# Reshaping a minibinder for the PBDC1 homolog

A tryptophan stands out on one helix of the Protein PBDC1 homolog from Didymosphaeriaceae, its broad ring set among small alanines and acidic side chains. That helix, with neighbouring strands and loops, forms the site for a 75-residue minibinder. All structures here are predicted, and the binding outcomes are computed from them rather than measured.

Target sequence: MSLGTQGALPEGAQDNNPDVEAQWAVQAGKHMETYWNILEKVKGSSLRLTKFDDDIYAHFKKDFPEIDVSGTLDQDAMKSKEGKERWRKFMEEYKNTVDDYNFGTMLRDSPKAEYGPDTTMMSVRMQFYAIEIARNREGHNDWVYDKAHGN

Starting binder: QRERRRRRYSFEFRARILTAFIKKYYEDRGLGNDEEDQERLEKIIEQIRKILEEAEANGDDDDDEEEERRRAAAR

Co-folded model of the target and the binder:
Amino acid sequence: MSLGTQGALPEGAQDNNPDVEAQWAVQAGKHMETYWNILEKVKGSSLRLTKFDDDIYAHFKKDFPEIDVSGTLDQDAMKSKEGKERWRKFMEEYKNTVDDYNFGTMLRDSPKAEYGPDTTMMSVRMQFYAIEIARNREGHNDWVYDKAHGN
Amino acid sequence: QRERRRRRYSFEFRARILTAFIKKYYEDRGLGNDEEDQERLEKIIEQIRKILEEAEANGDDDDDEEEERRRAAAR
């Protein structure tokens, strides 16, 4: 599944190539900074992240009705054997339509937090899209814009 | 802090969050428990810092600004 992009985890990364893993992490950090800047400039409830946001949101609500996007994510459930398999199936539907579907991505553990060493989890871009599209549509990220504008 | 650049994080903040990120990545895979994994992790962290130092010296911020504008326009 390696496509030669810096954002995707290359299949050869496990061959003791720290340069590749470092670049992978740096790309996730660049994405994080870009996304936070966007949230400060545009209310999340008005924001679209992909051309397929409607499809992703509907799919997420269907497959993960138990996930409460207003609160802290259950990381243990997401990282469990069952959780990983459910998310793998979810993201595979987008491998031919969302170019960055498998990029390493930083995800805040709660919409109430800013990014930080203790509030950020590792995720994959499709997990990020599913959760952040829902956080945005349901109004949970609007405070970032409001805070940046003195509210 | 740099008020006109509040959307940009300091070098040290970037280094700290990327360090935490790669450590969590290793923990999630069940790695980082022995000396070999710790040495590998240290090398990755060192390489992350080198990449960040190089990017700051070269002024790669323009590419990030362009991508930011394009993603916002996708709405």

The tryptophan is target W24. Binder helix 1 lies against it and reaches target M106, P117 and M122, while helix 2 follows the stretch from target N16 to V26. Target residues are always labelled as such, and all others belong to the binder. Each step makes one or more substitutions in the parent, the best design so far, and is judged against it.

## Step 1: A20I

It would seem that A20I leaves predicted affinity for the target lower. A20, in helix 1, rests against target P117, and isoleucine reaches no additional partner. Small gains appear elsewhere, but I17 loses target Y115 and D28 loses its salt bridge to target K79. The branched side chain may nudge the helix away from a close fit that a methyl group allows. The parent keeps A20.

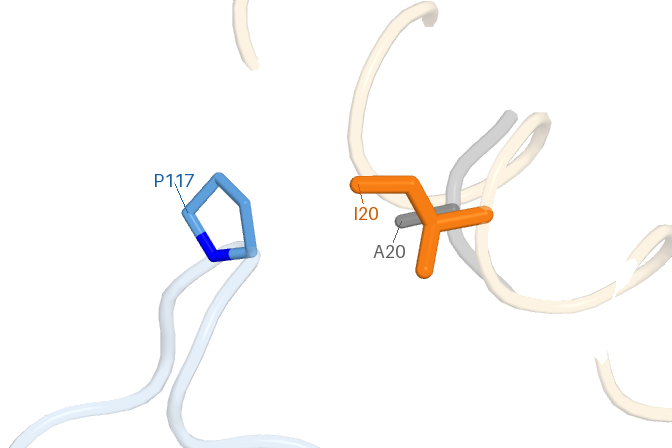
A20I beside target P117, with the old side chain gray, the new one orange and target residues blue. Only one of the repeated predictions is pictured each time, with dashes for its possible hydrogen bonds; the description keeps to bonds found in a majority of the models.

## Step 2: I51A

The mutant is I51A, and its predicted classification is strongly affinity-reducing. From helix 2, I51 covers target A22, Q23 and V26, whereas alanine only grazes the last two. A new hydrogen bond from K24 to the backbone of target P117 does not compensate. This largely nonpolar patch appears to need a side chain long enough to cover it, so I51 stays.

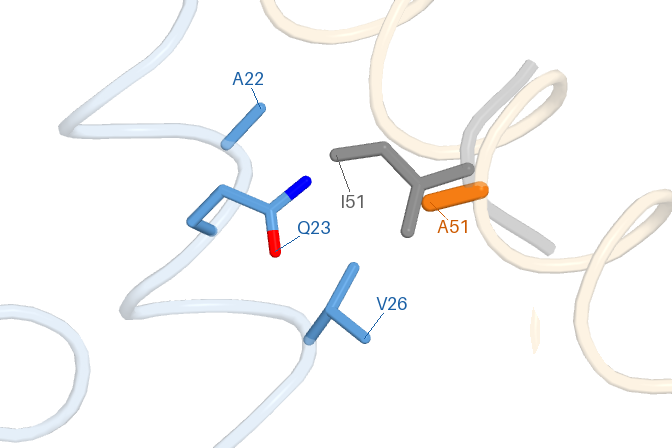
I51A with target A22, Q23 and V26.

## Step 3: F21L

Here's what F21L does to this binder: it sharply lowers predicted affinity. F21, in helix 1, sits between target W24, A25 and A28 on the helix and target M106 and M122 on the strands. With leucine, the binder cannot be placed reliably. Leucine is hydrophobic too, which suggests that the size and flat shape of the ring matter. F21 is retained.

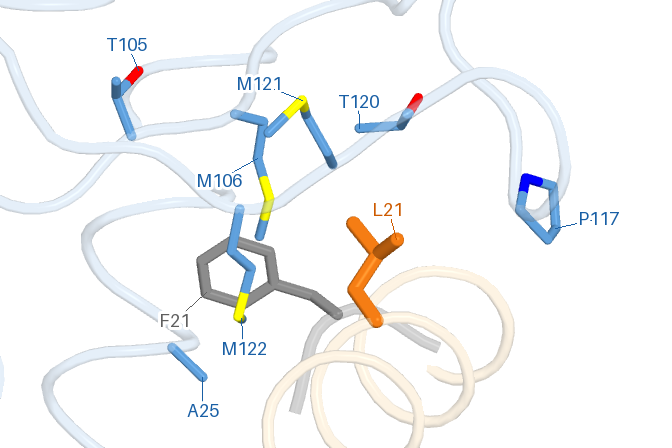
F21L with target A25, T105, M106, P117, T120, M121 and M122.

## Step 4: R8S, F21Q, E68S and R75Y

Modelled engagement of the target by the R8S, F21Q, E68S and R75Y variant wanes greatly. In the parent, R8 brushes target N37, E68 meets target T34 and R75 lies against target R48. The variant has no dependable docked arrangement. Polar glutamine in the hydrophobic seat of F21 is a plausible cause, though the substitutions cannot be judged separately. None is kept.

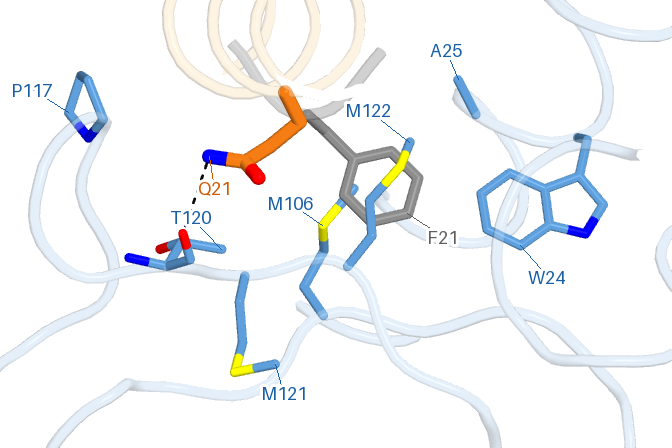
F21Q with target W24, A25, M106, P117, T120, M121 and M122.

## Step 5: I48T

I48T probably impairs binding, and by a large predicted margin. I48, in helix 2, presses against target A22, while threonine only skims target A22 and V26. In helix 1, I22 also loses its packing with target W24, and Y26 with target E21. A smaller, more polar residue here may loosen the seating of both helices. The parent is unchanged.

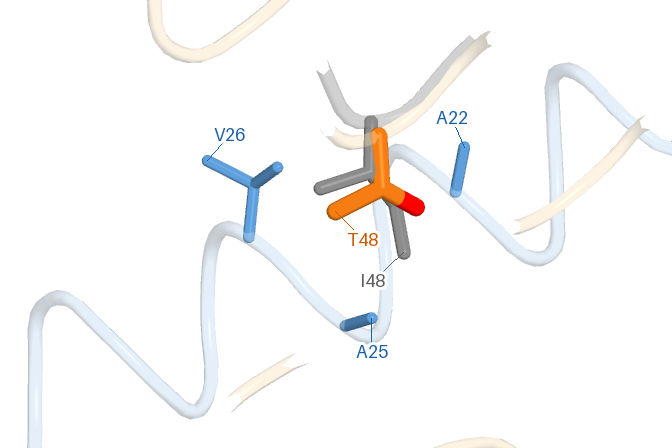
I48T with target A22, A25 and V26.

## Step 6: E68M

It would seem that E68M leaves computed affinity lower. E68, in helix 3, touches target T34. Methionine keeps that contact and adds target H31, so the contacts do not explain the decline. Touching more of the target need not make a better design, and E68 stays.

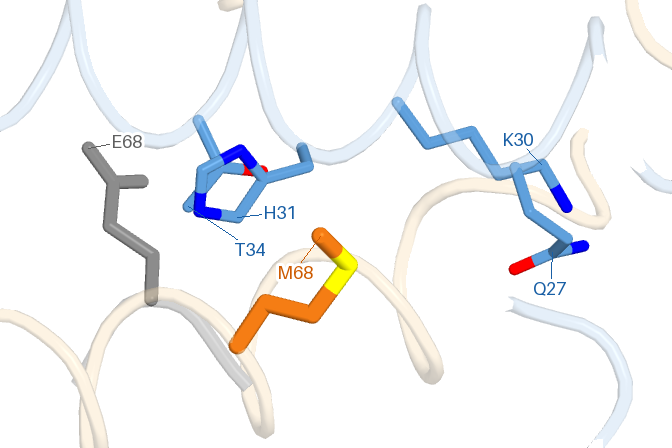
E68M, with the old binder laid onto the new pose, beside target Q27, K30, H31 and T34.

## Step 7: Y9H

For mutant Y9H, the computed classification is strongly affinity-reducing. Y9, in the loop before helix 1, lies across target M32 and E33. With histidine, the prediction settles on no trustworthy complex. The smaller, more polar ring may be a poor cover for the target's methionine. The parent retains Y9.

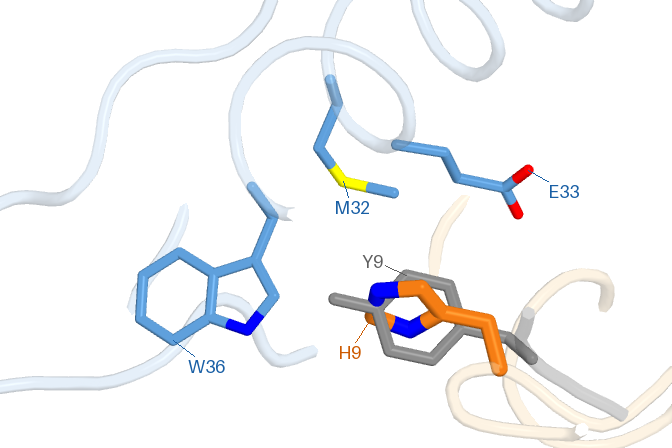
Y9H with target M32, E33 and W36.

## Step 8: L18A

Here's what L18A does to this binder: it raises predicted affinity. L18, in helix 1, contacts target V26. Alanine instead meets target A25, and L52 takes up contact with target V26. The gain comes even though E68 leaves target T34 and K24 approaches the like charge of target K79. A small side chain may let the binder settle more comfortably against the target helix. L18A is carried forward in the new parent.

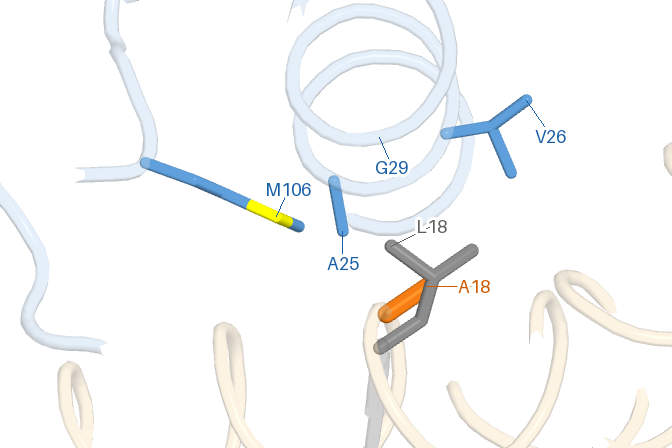
L18A with target A25, V26, G29 and M106.

## Step 9: F13L, R14A, R40K and I44E

Predicted engagement by the F13L, R14A, R40K and I44E variant falls steeply. In the parent, F13 touches target G116, R14 forms a salt bridge with target E33, R40 meets target N16, and I44 covers target P18, E21 and A22. The variant's placement is uncertain. Alanine cannot make the salt bridge, and glutamate at 44 would bring negative charge near target E21, so either could contribute. The set is dropped.

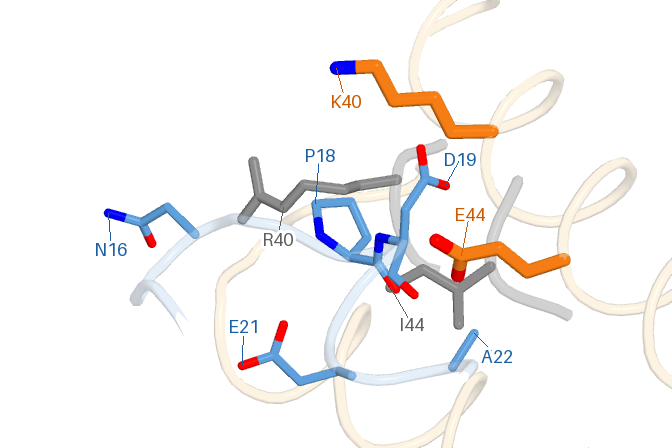
I44E and R40K with target N16, P18, D19, E21 and A22.

## Step 10: F21V, I22W, K24Y and I44M

Together, F21V, I22W, K24Y and I44M probably impair binding, with a large computed loss. No reliable complex emerges. Valine would leave much of the space around F21 empty, while tryptophan might crowd the place where I22 meets target W24. Any benefit of removing the K24 charge near target K79 is hidden, as is the effect of I44M. The parent stands.

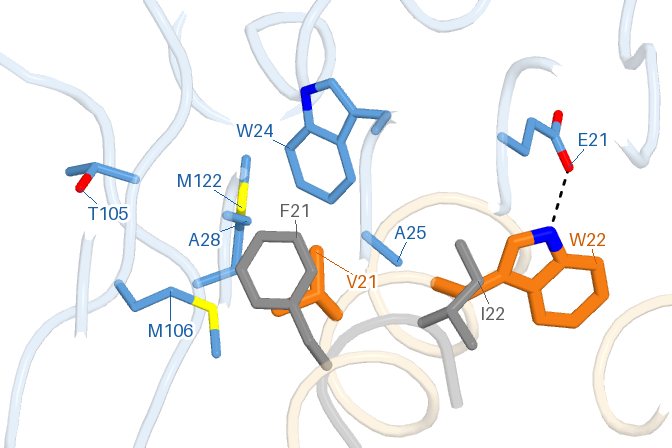
F21V and I22W with target E21, W24, A25, A28, T105, M106 and M122.

## Step 11: R8N, Y9R, Q47R and I51H

It would seem that R8N, Y9R, Q47R and I51H leave predicted affinity far lower. R47 gains a salt bridge and H51 a hydrogen bond, both to target D19. However, position 47 loses target A22, position 51 loses target V26, and neither N8 nor R9 holds a lasting contact. The new polar bonds seem not to repay the lost packing, including that of Y9 against target M32 and E33. Nothing is carried forward.

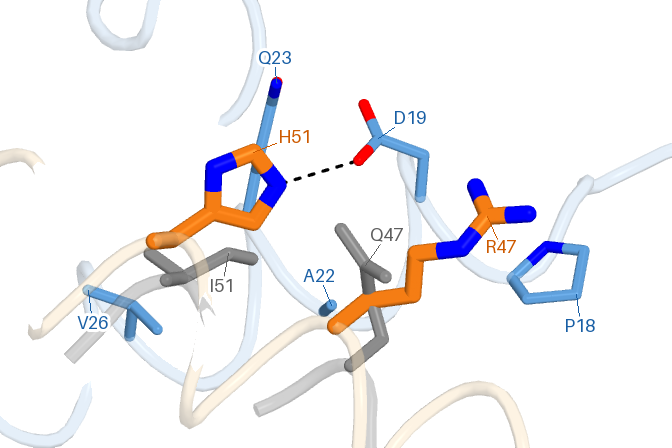
I51H and Q47R with target P18, D19, A22, Q23 and V26.

## Step 12: A18R, Y26Q, R29Q and I48F

The mutant combines A18R, Y26Q, R29Q and I48F, and its predicted classification is strongly affinity-reducing. In the parent, A18 and I48 fit against target A22, A25 and V26, while Y26 hydrogen-bonds to target E21 and R29 just reaches it. The variant cannot be docked with confidence. Crowding at 18 and 48 is one possible reason, and loss of the tyrosine is another. All four are discarded.

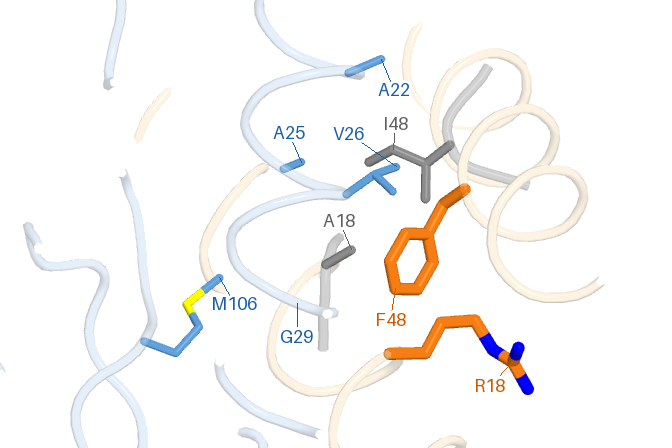
I48F and A18R with target A22, A25, V26, G29 and M106.

## Step 13: Q1N, Y9P, F21L and R29M

Here's what Q1N, Y9P, F21L and R29M do to this binder: they greatly lower expected affinity. The model offers no credible binding geometry, as with F21L alone. Proline also lacks both the aromatic ring of Y9 and a backbone NH, so it may disrupt the packing and backbone hydrogen bond with target E33. Q1 and R29 have little or no contact to lose. The parent remains as it is.

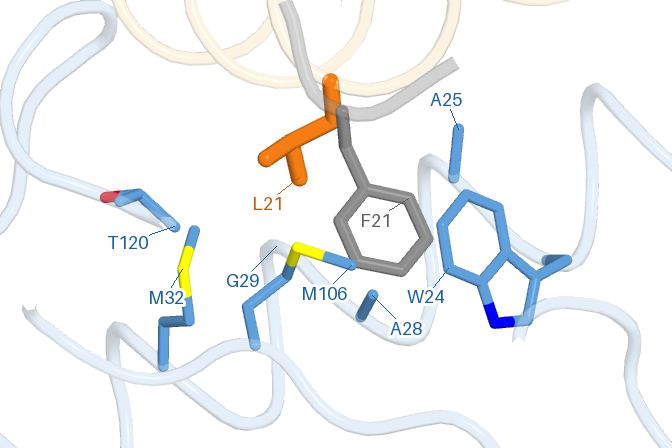
F21L with target W24, A25, A28, G29, M32, M106 and T120.

## Step 14: R8M, F21K, I22V and I44V

Modelled engagement by the R8M, F21K, I22V and I44V variant wanes markedly. The binder shifts, and K21 hydrogen-bonds to the backbone of target P117 and T120. It still lies along target M106 and M122, but gives up target W24, A25 and A28. V22 also loses target W24, whereas V44 keeps the partners of I44. The weakened hold of helix 1 on the target helix may explain the result, and the set is not kept.

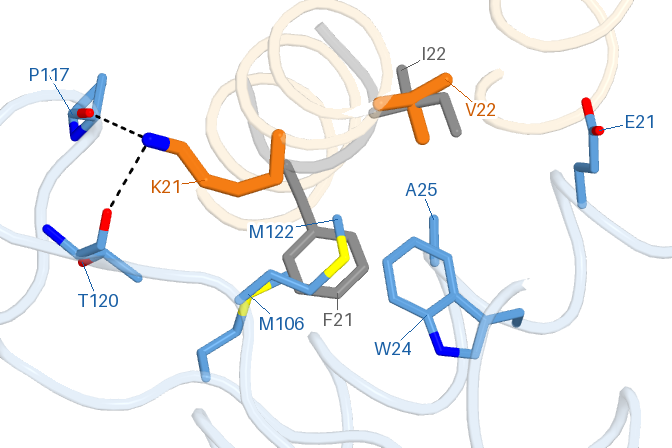
F21K and I22V with target E21, W24, A25, M106, P117, T120 and M122.

## Step 15: A55Q

A55Q probably impairs binding, according to the prediction. A55, in helix 2, has no consistent partner, and glutamine makes only glancing contact with target V26 and Q27. These contacts give no clear reason for the loss. A55 stays.

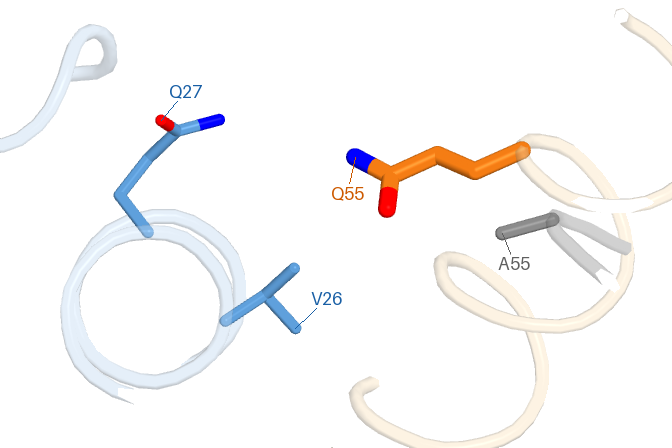
A55Q with target V26 and Q27.

## Step 16: R6T, R14K, F21L and Q47R

It would seem that R6T, R14K, F21L and Q47R leave computed affinity much lower. K14 preserves the salt bridge to target E33, R47 adds one to target D19, and position 6 stays off the interface. L21 contacts target M106, T120, M121 and M122 but misses target W24, A25 and A28. Given step 3, a reasonable inference is that leucine cannot span strands and helix as phenylalanine does. The parent is retained.

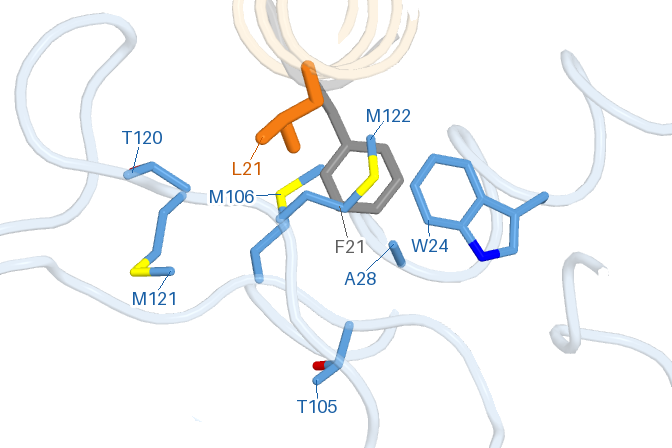
F21L with target W24, A28, T105, M106, T120, M121 and M122.

## Step 17: D63V

For mutant D63V, the predicted classification is roughly affinity-neutral. Neither side chain at this helix 3 position keeps contact with the target, which fits the outcome. K24 moves out of range of target K79 without evident benefit. The substitution is not adopted in this step.

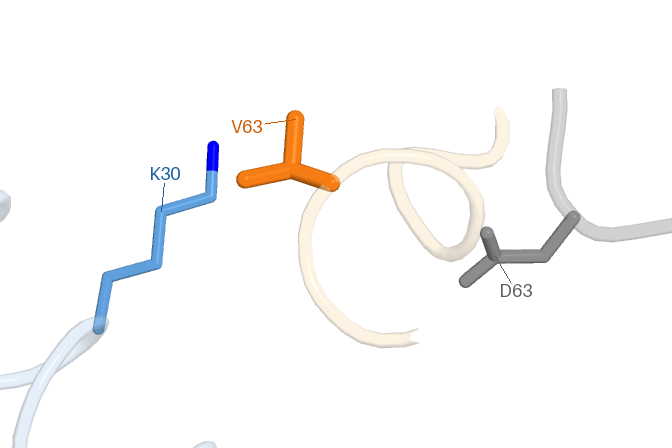
D63V, with the old binder laid onto the new pose, and target K30.

## Step 18: Y9W, I44T, D61E and D63V

Here's what Y9W, I44T, D61E and D63V do to this binder: they raise predicted affinity. W9 keeps the tyrosine's contacts with target M32 and E33, including the backbone hydrogen bond, and its larger ring extends to target W36 and Y115. T44 still fits against target P18, E21 and A22, and adds a hydrogen bond to that glutamate. K24 now lies along target M106 and bonds to the backbone of target P117.

E61 and V63 remain off the interface, and D63V alone changes little. Wider aromatic packing and the threonine hydroxyl are therefore the likelier contributors, though neither is isolated. All four substitutions are carried forward.

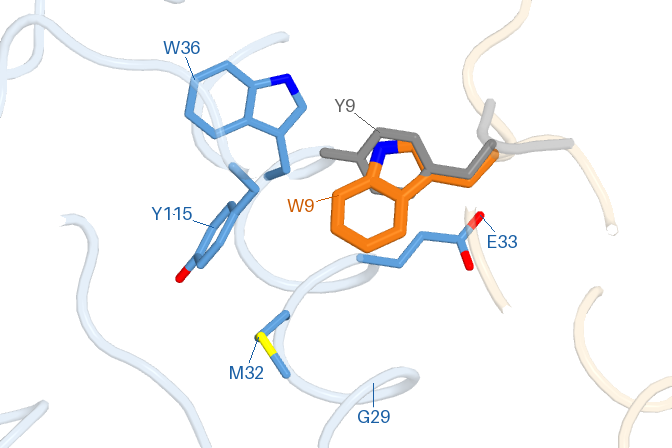
Y9W with target G29, M32, E33, W36 and Y115.

## What this target wants from a binder

The best design overall carries Y9W, L18A, I44T, D61E and D63V. It is predicted to bind far better than the start, with a confidently modelled interface.

Final binder: QRERRRRRWSFEFRARIATAFIKKYYEDRGLGNDEEDQERLEKTIEQIRKILEEAEANGDEDVDEEEERRRAAAR

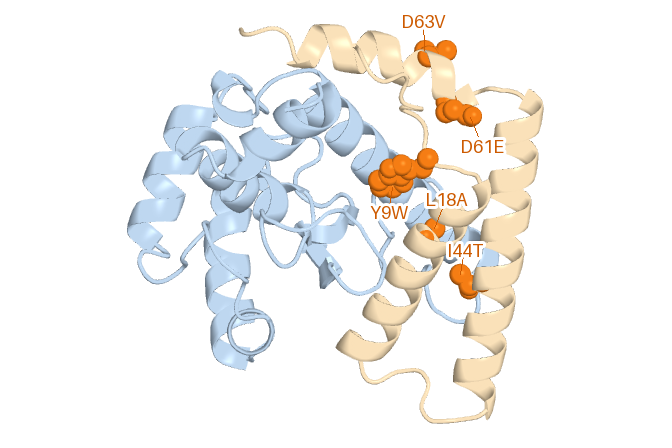
The whole final complex, with the target pale blue, the binder pale orange and side chains that differ from the start as orange spheres.

The predictions favor aromatic anchors at binder positions 21 and 9. Phenylalanine at 21 links the helix around target W24 to target M106 and M122, and every variant replacing it fares far worse. Position 9 suits tyrosine or tryptophan against target M32 and E33. Isoleucines at 48 and 51 cover the patch around target A22 and V26, while alanine is preferred at 18 and 20, facing target A25 and P117.

Around this core, the favored design pairs R14 with target E33, D28 with target K79, and Y26 and T44 with target E21. The predictions argue against shrinking the anchors or the isoleucines at 48 and 51, adding bulk at 18 or 20, and trading nonpolar packing for extra salt bridges or hydrogen bonds.